The starting design was a 121-residue nanobody (VHH) modelled against a bacterial acetyltransferase. All structures and outcomes reported here are computed predictions, plausible but not confirmed by measurement.

Target sequence: MSNSGGAPGRFEVLGENGFVVSDDAARIDMEVVHGYLTQSYWSAGISRAMVERACRHSLVLGVYSAEGAQVGFARVVTDRATFAYLCDVFVLESHRGKGLSKWLMEVLLAHPDLQGLRRFSLVTKDAHGLYAQYGFTPLKNPGGYMERHDPDVYRRT

Starting nanobody: QVQLQESGGGLVQAGGSLRLSCAASGRTNGILAMGWYRQAPGKERELVATIYAGGDTKYADSVRGRFTIARDNAKNTVYLQMNSLNPEDTAVYYCNAEQVGYLGRGPENYWGQGTQVTVSS

This is the structural model for those sequences.
């Protein structure tokens, strides 16, 4: 009883002006995604092979223009049952100012595999107001969180 | 909310053709699929054709090869080209859109008022 309306095996949503958001991993343009991420402040130097591997183990969403070019991206690390972590969100500079980031979030949150999660987390440098619109809040107990962090991981390989 | 308006129905002789149009207005983003259903007297509403956001299409077996669904994004309009019509195609044809809710709420289905297609022998 799938009533989501997307093509079988995919979640795709038509936006204004012919833009489409799609979770079809085969459609992801690795030149666009790797090219952006390897220059980003949070993933500087990440290899193409690592981005490909990360995408294979994640739910990925692409934003596509009416002409079919990929202009945005989001990646969700998730078991599709209990937990999700949103990362690597971007819209190409040439396509900013068109509401695509907000729309990408709306589509992402409607994704059938991201419903009913106990916890959906993210880390943001300066977009707290954006994510608050979608129900994200600061951590209730930040002192309970621990990490092992390797800030140089992409510089060695 | 998306609003849907059908046009193009009418009376046609068997073997003839018609093209139905469904213009979308109001909120037109967030559409997962648009398509056509039909309901003959005394029968349940049945799927005729669907076009998905990514462009893939789906057809009922009874119309495959005779009907073609297409979308014009500039006009927010979906068309159903119906060729080789026979009297069994006589029905009210309804446009449908499946659209995600505001703020990522789950999808709902929206319907037009319907347009009558009558195929005479």
């Amino acid at each position: 009883m799938s009533n989501s309306g997307g093509a079988p095996g995919r979640f795709e949503v038509l936006g204004e002006n012919g833009f489409v958001v799609s979770d079809d991993a085969a459609r992801i343009d690795m030149e666009v995604v790797h090219g952006y991420l390897t220059q980003s402040y949070w993933s500087a130097g990440i290899s193409r092979a690592m981005v490909e591997r990360a995408c294979r183990h994640s739910l990925v969403l692409g934003v596509y223009s009416a002409e079919g070019a990929q202009v945005g991206f989001a990646r969700v690390v998730t078991d599709r049952a209990t937990f999700a972590y949103l990362c690597d969100v971007f819209v190409l500079e040439s396509h900013r100012g068109k509401g695509l980031s907000k729309w990408l979030m709306e589509v992402l949150l409607a994704h059938p595999d991201l419903q009913g999660l106990r916890r959906f987390s993210l880390v943001t440098k300066d977009a707290h107001g954006l994510y608050a619109q979608y129900g994200f809040t600061p951590l209730k107990n930040p002192g309970g969180y621990m990490e092992r962090h390797d800030p140089d991981v992409y510089r060695r390989t | 909310q998306v609003q849907l308006q059908e046009s193009g129905g009418g009376l046609v002789q068997a073997g003839g053709s018609l093209r139905l149009s469904c213009a979308a207005s109001g909120r037109t983003n967030g559409i997962l699929a648009m398509g056509w259903y039909r309901q003959a007297p005394g029968k349940e509403r049945e799927l005729v054709a669907t076009i998905y956001a990514g462009g893939d299409t789906k057809y009922a077996d009874s119309v495959r090869g005779r009907f073609t669904i297409a979308r014009d994004n500039a006009k927010n309009t979906v068309y159903l080209q119906m060729n080789s019509l026979n009297p069994e195609d006589t029905a009210v044809y309804y446009c449908n859109a499946e659209q995600v809710g505001y703020l990522g709420r789950g999808p709902e289905n929206y319907w037009g008022q319907g347009t009558q297609v009558t195929v005479s022998s």

The nanobody lay along the target strand running from F11 to G15. In CDR1, G30 and I31 made backbone hydrogen bonds with target L14, while L32 packed against target F11 and V13. In CDR2, Y52 rested on target G5 to A7, A53 sat against the strand, and D56 formed a salt bridge with target R10. CDR3 touched target S4 and G5 through E98 and reached helical surface, with V100 on target A110 and L103 on target Y134.

## Variant 1

The nanobody swaps Y52->W/P107->I/N109->D gave a poorer predicted binder than the starting design. Y52 had covered target G5 to A7, whereas P107 and N109 only grazed target S4 and N3. The variant could not be placed reliably, and no single swap could be blamed.

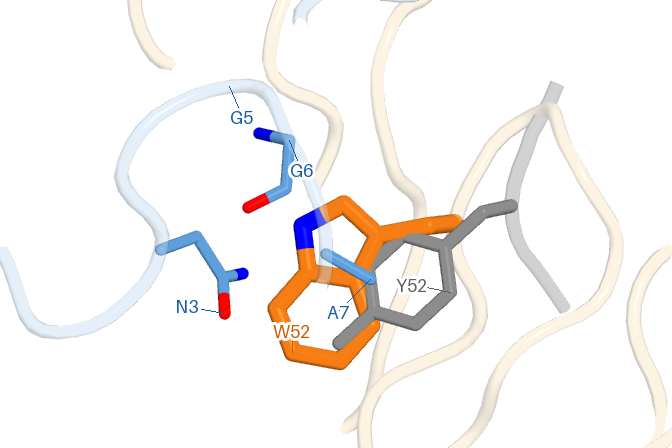
Y52->W near target N3, G5, G6 and A7, with the old side chain gray, the new one orange and target residues blue. The close-ups each come from a single predicted structure, whose polar contacts are dashed; the text goes by what most predictions agree on, which may be fewer bonds.

## Variant 2

With E98->A, predicted affinity decreased. E98 had hydrogen-bonded to the backbone of target S4. Alanine's side chain cannot do this, which may explain the loss, although no dependable pose emerged.

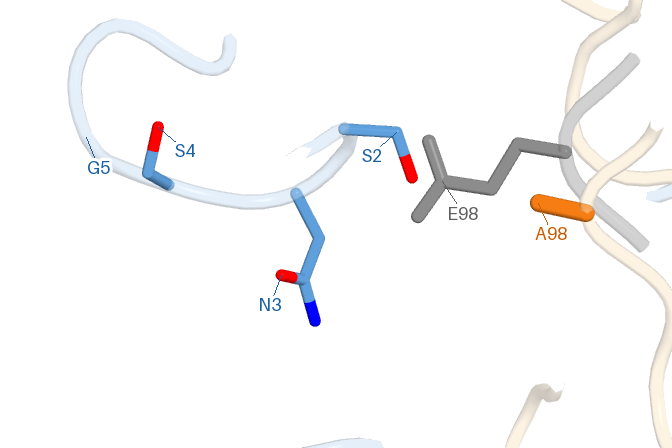
E98->A beside target S2 to G5.

## Variant 3

N29->F/Y52->I/E98->G underperformed in silico. The swaps replaced the residue lying against target G15 and two that held the target's N-terminal segment. The binding mode was uncertain, and their effects could not be separated.

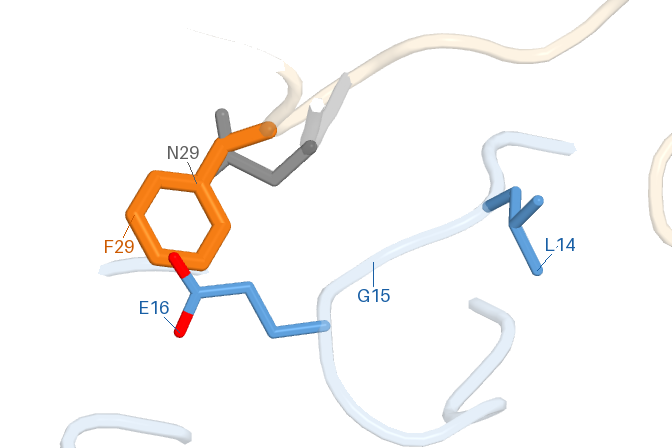
N29->F near target L14, G15 and E16, overlaid on the earlier design's pose.

## Variant 4

N29->D ranked worse than the starting design. N29 had rested on target G15, so a negative charge there may have been disfavored by neighboring target E16. No settled pose was available to support this.

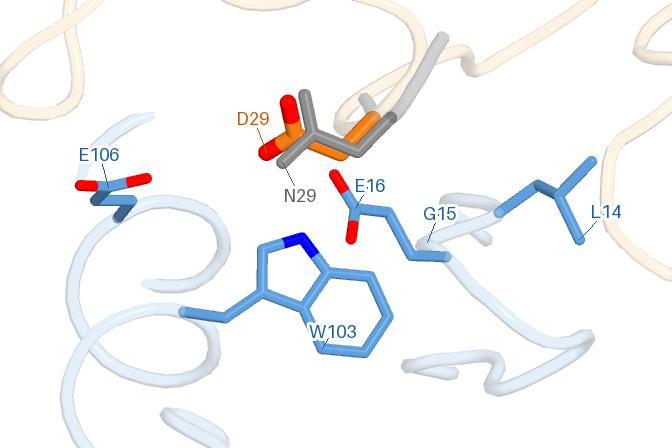
N29->D with target L14 to E16, W103 and E106.

## Variant 5

Predicted affinity fell with Y52->I/P107->H/N109->D. The aromatic ring against target G5 to A7 was removed and two marginal CDR3 contacts were altered. The complex was poorly defined, leaving the cause open.

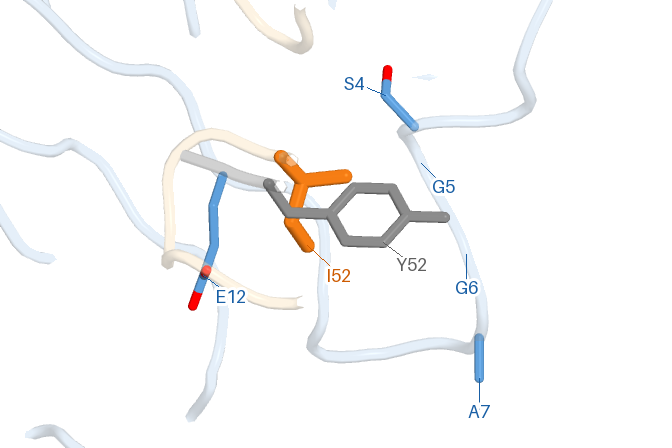
Y52->I near target S4 to A7 and E12.

## Variant 6

Y52->S alone made a poorer predicted binder. A broad ring can lie against the exposed backbone of a glycine-rich segment such as target G5 to A7, and serine probably offered too little surface. Its own contacts could not be established.

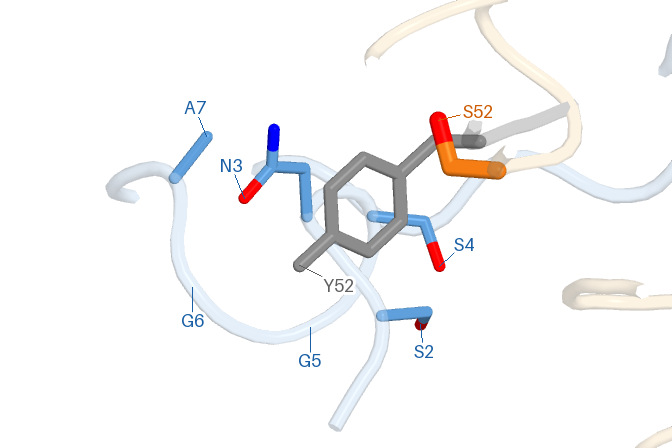
Y52->S alongside target S2 to A7.

## Variant 7

A53->F ranked worse. Alanine had fitted against target E12, V13 and L14, where a phenyl ring may have lacked room. The model found no convincing placement for this variant.

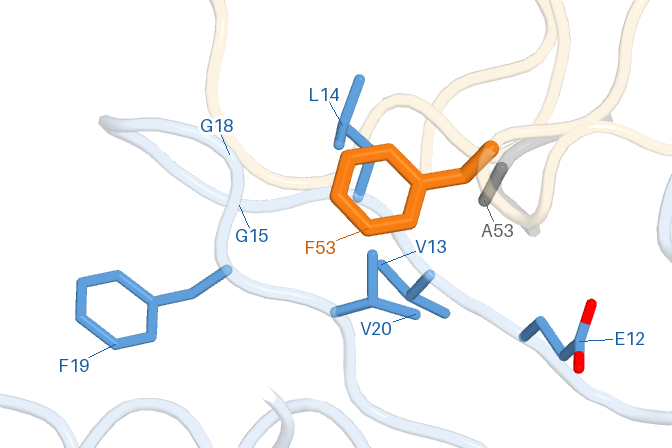
A53->F superimposed on the earlier design's pose, near target E12 to G15 and G18 to V20.

## Variant 8

N29->Y/P107->I outperformed the starting design in silico and became the current lead. Y29 kept the contact with target G15 and extended to E16 and W103, bridging strand and helix. I107 packed against target F11, where proline had merely brushed S4, and binder V100 gained target V13. Broader hydrophobic packing probably helped, though neither swap was tested alone.

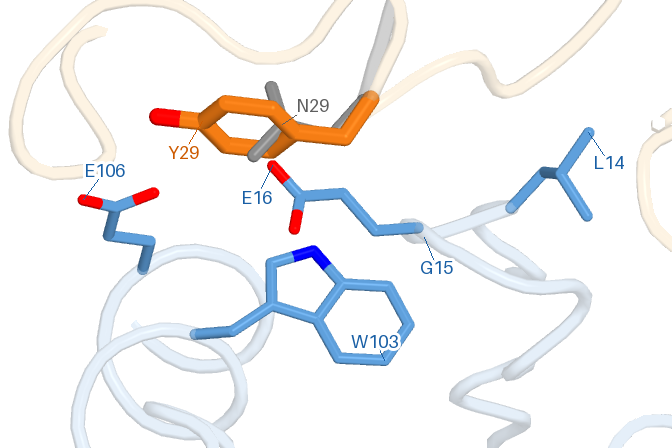
N29->Y among target L14 to E16, W103 and E106.

## Variant 9

Y52->E lowered predicted affinity relative to the current lead. Tyrosine had lain on target G6 and A7, which offer no complementary charge to glutamate. No reliable pose resulted, but loss of the ring was a plausible cause, as with serine.

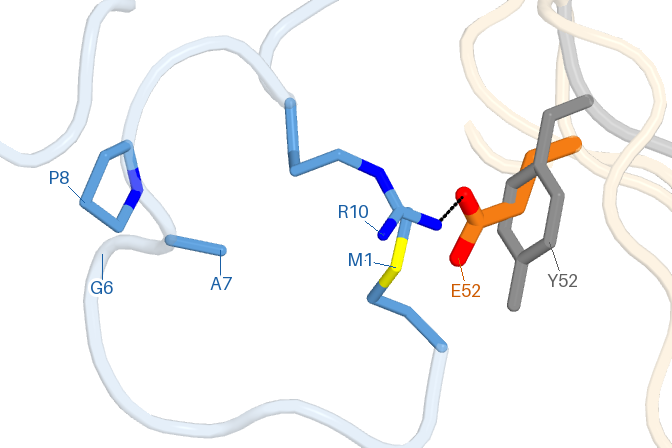
Y52->E near target G6, A7, P8 and R10.

## Variant 10

L32->Y/G104->L/G106->F ranked far worse. L32 had nestled against target G5, F11 and V13, while both glycines skimmed the target helix around A110. Three larger side chains may have crowded the interface, although their positions remained unresolved.

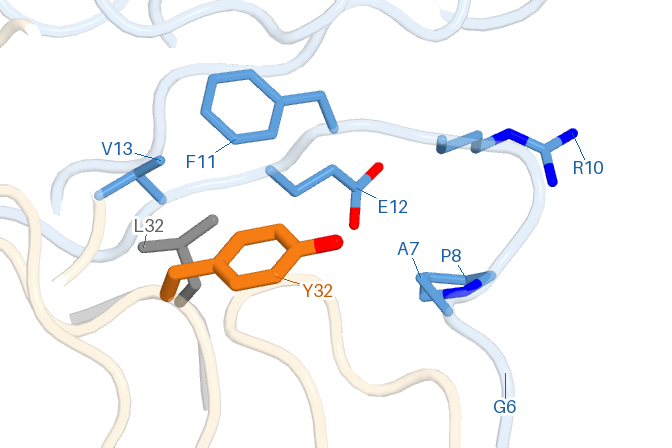
L32->Y with target G6 to P8 and R10 to V13.

## Variant 11

Predicted affinity increased with V100->I, and the swap was carried forward. Valine had touched target V13 and A110; isoleucine kept both and added W103, E106 and V107. One extra carbon apparently filled the largely nonpolar space between strand and helix more completely.

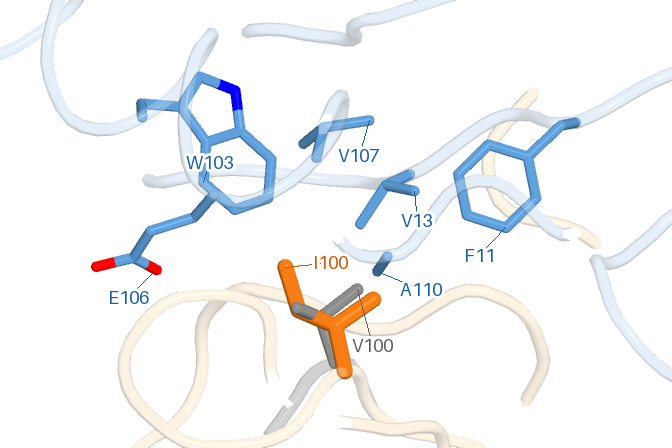
V100->I amid target F11, V13, W103, E106, V107 and A110.

## Variant 12

I100->R produced a far poorer predicted binder. Despite nearby target E106, a long, charged side chain was probably ill suited to the site lined by target V13, W103, V107 and A110. The variant had no trustworthy pose.

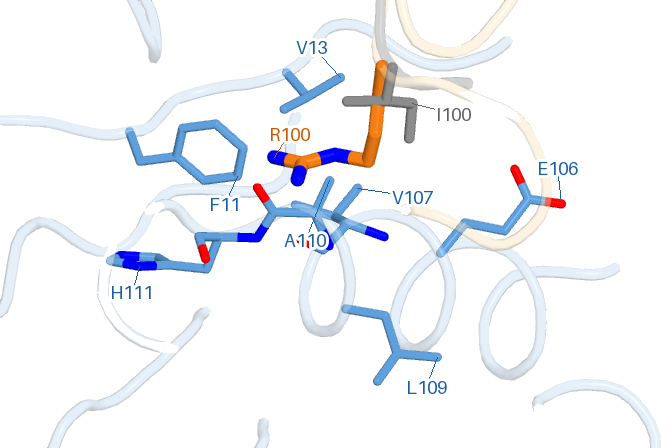
I100->R laid onto the earlier design's pose, near target F11, V13, E106, V107 and A110.

## Variant 13

G30->L/G54->V underperformed the current lead in silico. L30 met target E106 and V54 met target E12, while Y29 gained a backbone hydrogen bond to target W103 and I100 reached target F11. However, binder positions 30 and 31 lost their backbone bonds to target L14, framework R71 left that residue, and Y29 left target E16. The losses may have outweighed the gains.

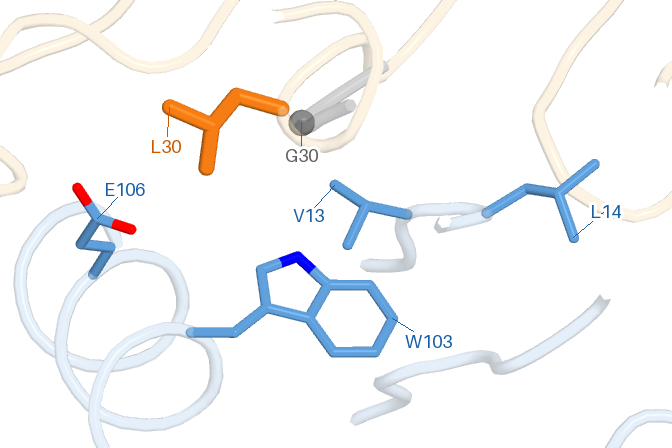
G30->L with target V13, L14, W103 and E106.

## Variant 14

G54->V/Q99->V ranked worse. V54 packed against target E12, which glycine had scarcely reached, and binder position 99 made no steady contact before or after. I100 lost target W103, suggesting a disturbance of the hydrophobic site by one or both swaps.

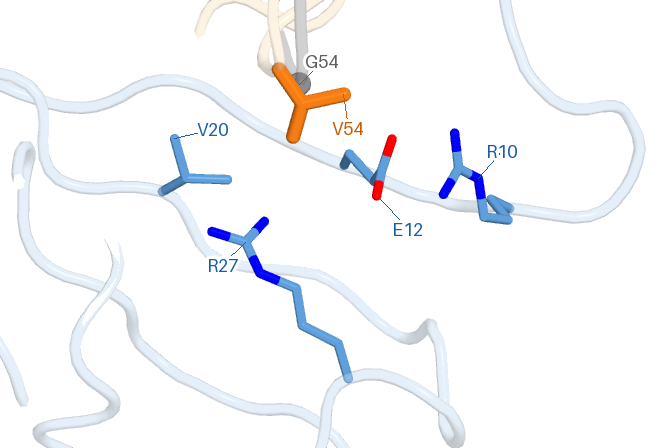
G54->V near target R10, E12, V20 and R27.

## Variant 15

L32->Q/G104->L decreased predicted affinity. Of leucine's contacts with target G5, G6, F11 and V13, glutamine retained only F11. L104 reached target E106, L109 and Y134 but gave up glycine's backbone hydrogen bond to target A110. I100 also lost target W103 and E106, and L103 lost target Y134, so the new packing seemingly came at the expense of the old.

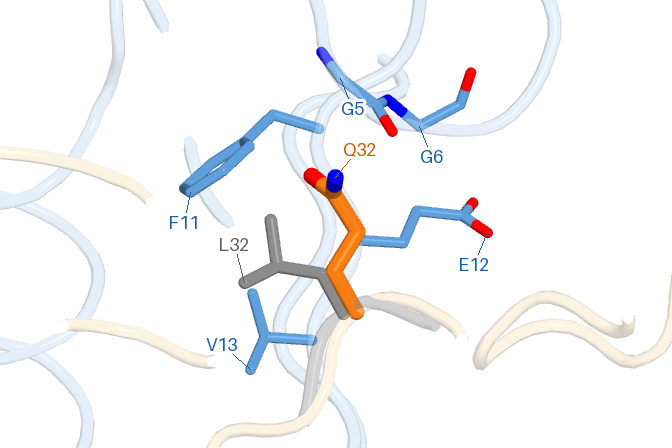
L32->Q beside target G5, G6 and F11 to V13.

## Variant 16

G30->L/Y52->W/Q99->V yielded a better predicted binder, which became the current lead. W52 stayed on target G6 and A7 without tyrosine's hydrogen bond to target N3, and V99 had no steady partner. L30 met target E106, Y29 formed a backbone hydrogen bond to target W103, and I100 gained target F11. CDR1 released target G15 and E16 and its backbone bonds to L14.

A similar rearrangement had occurred in variant 13, so these contacts alone did not explain the gain. W52 may have helped, or V54 may have burdened variants 13 and 14, but neither swap was isolated.

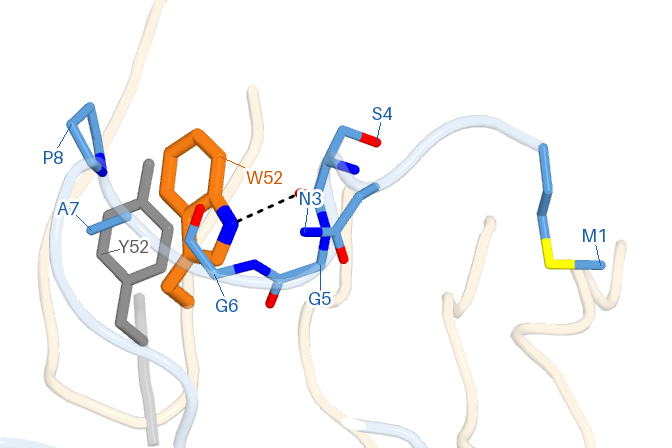
Y52->W alongside target M1 and N3 to P8.

## Variant 17

With I107->W, the design ranked far worse. Tryptophan kept target F11 and added M1 and P112, but binder I100 lost its contact with target F11. The bulky ring may have disrupted that packing, though the contacts hardly accounted for so large a drop.

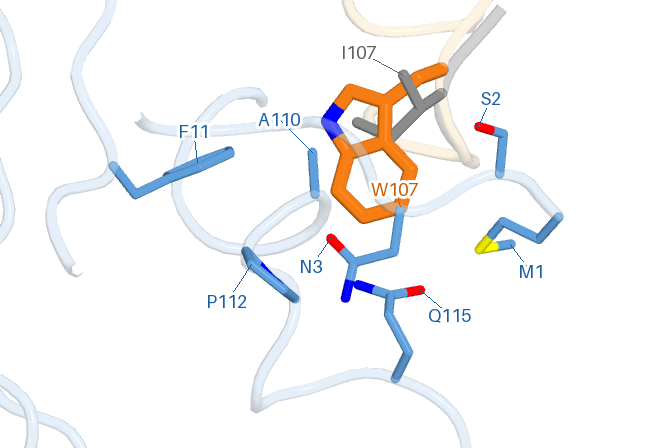
I107->W near target M1, F11, A110 and P112.

## Final design and target preferences

Variant 16 was the best design and ranked far better than the start. It carried N29->Y/G30->L/Y52->W/Q99->V/V100->I/P107->I, and its interface was predicted with confidence.

Final nanobody: QVQLQESGGGLVQAGGSLRLSCAASGRTYLILAMGWYRQAPGKERELVATIWAGGDTKYADSVRGRFTIARDNAKNTVYLQMNSLNPEDTAVYYCNAEVIGYLGRGIENYWGQGTQVTVSS

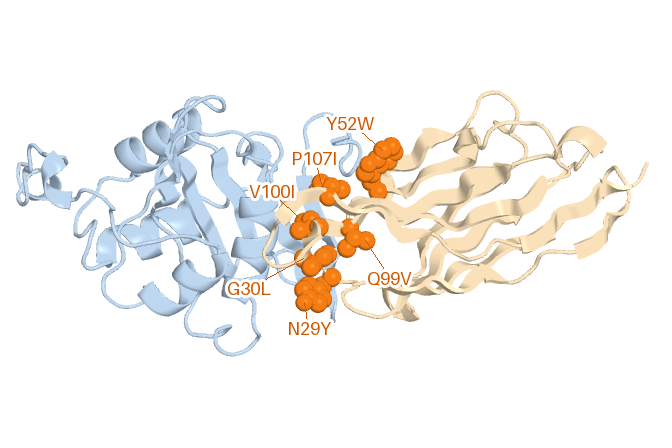
The final complex, with the target pale blue, the binder pale orange and side chains differing from the start as orange spheres.

The predictions favored medium-sized aliphatic side chains on the target's nonpolar strand and helix surface. Binder I100, the best-supported single swap, covered target F11, V107 and A110, joined by L32 on target F11 and V13 and by I107 on F11. Around them, the favored design placed aromatic Y29 on target W103, aromatic W52 on target G6 and A7, L30 on target E106 and L103 on target Y134. Binder R27 formed a salt bridge with target E106. Small residues suited the close approaches, with A53 against the strand and G104 backbone-bonded to target A110.

Single swaps in the binder argued against arginine at 100, aspartate at 29, serine or glutamate at 52, alanine at 98, and large rings at 53 or 107. Replacing L32 or enlarging G54, G104 or G106 was also disfavored, although that evidence came only from combined swaps.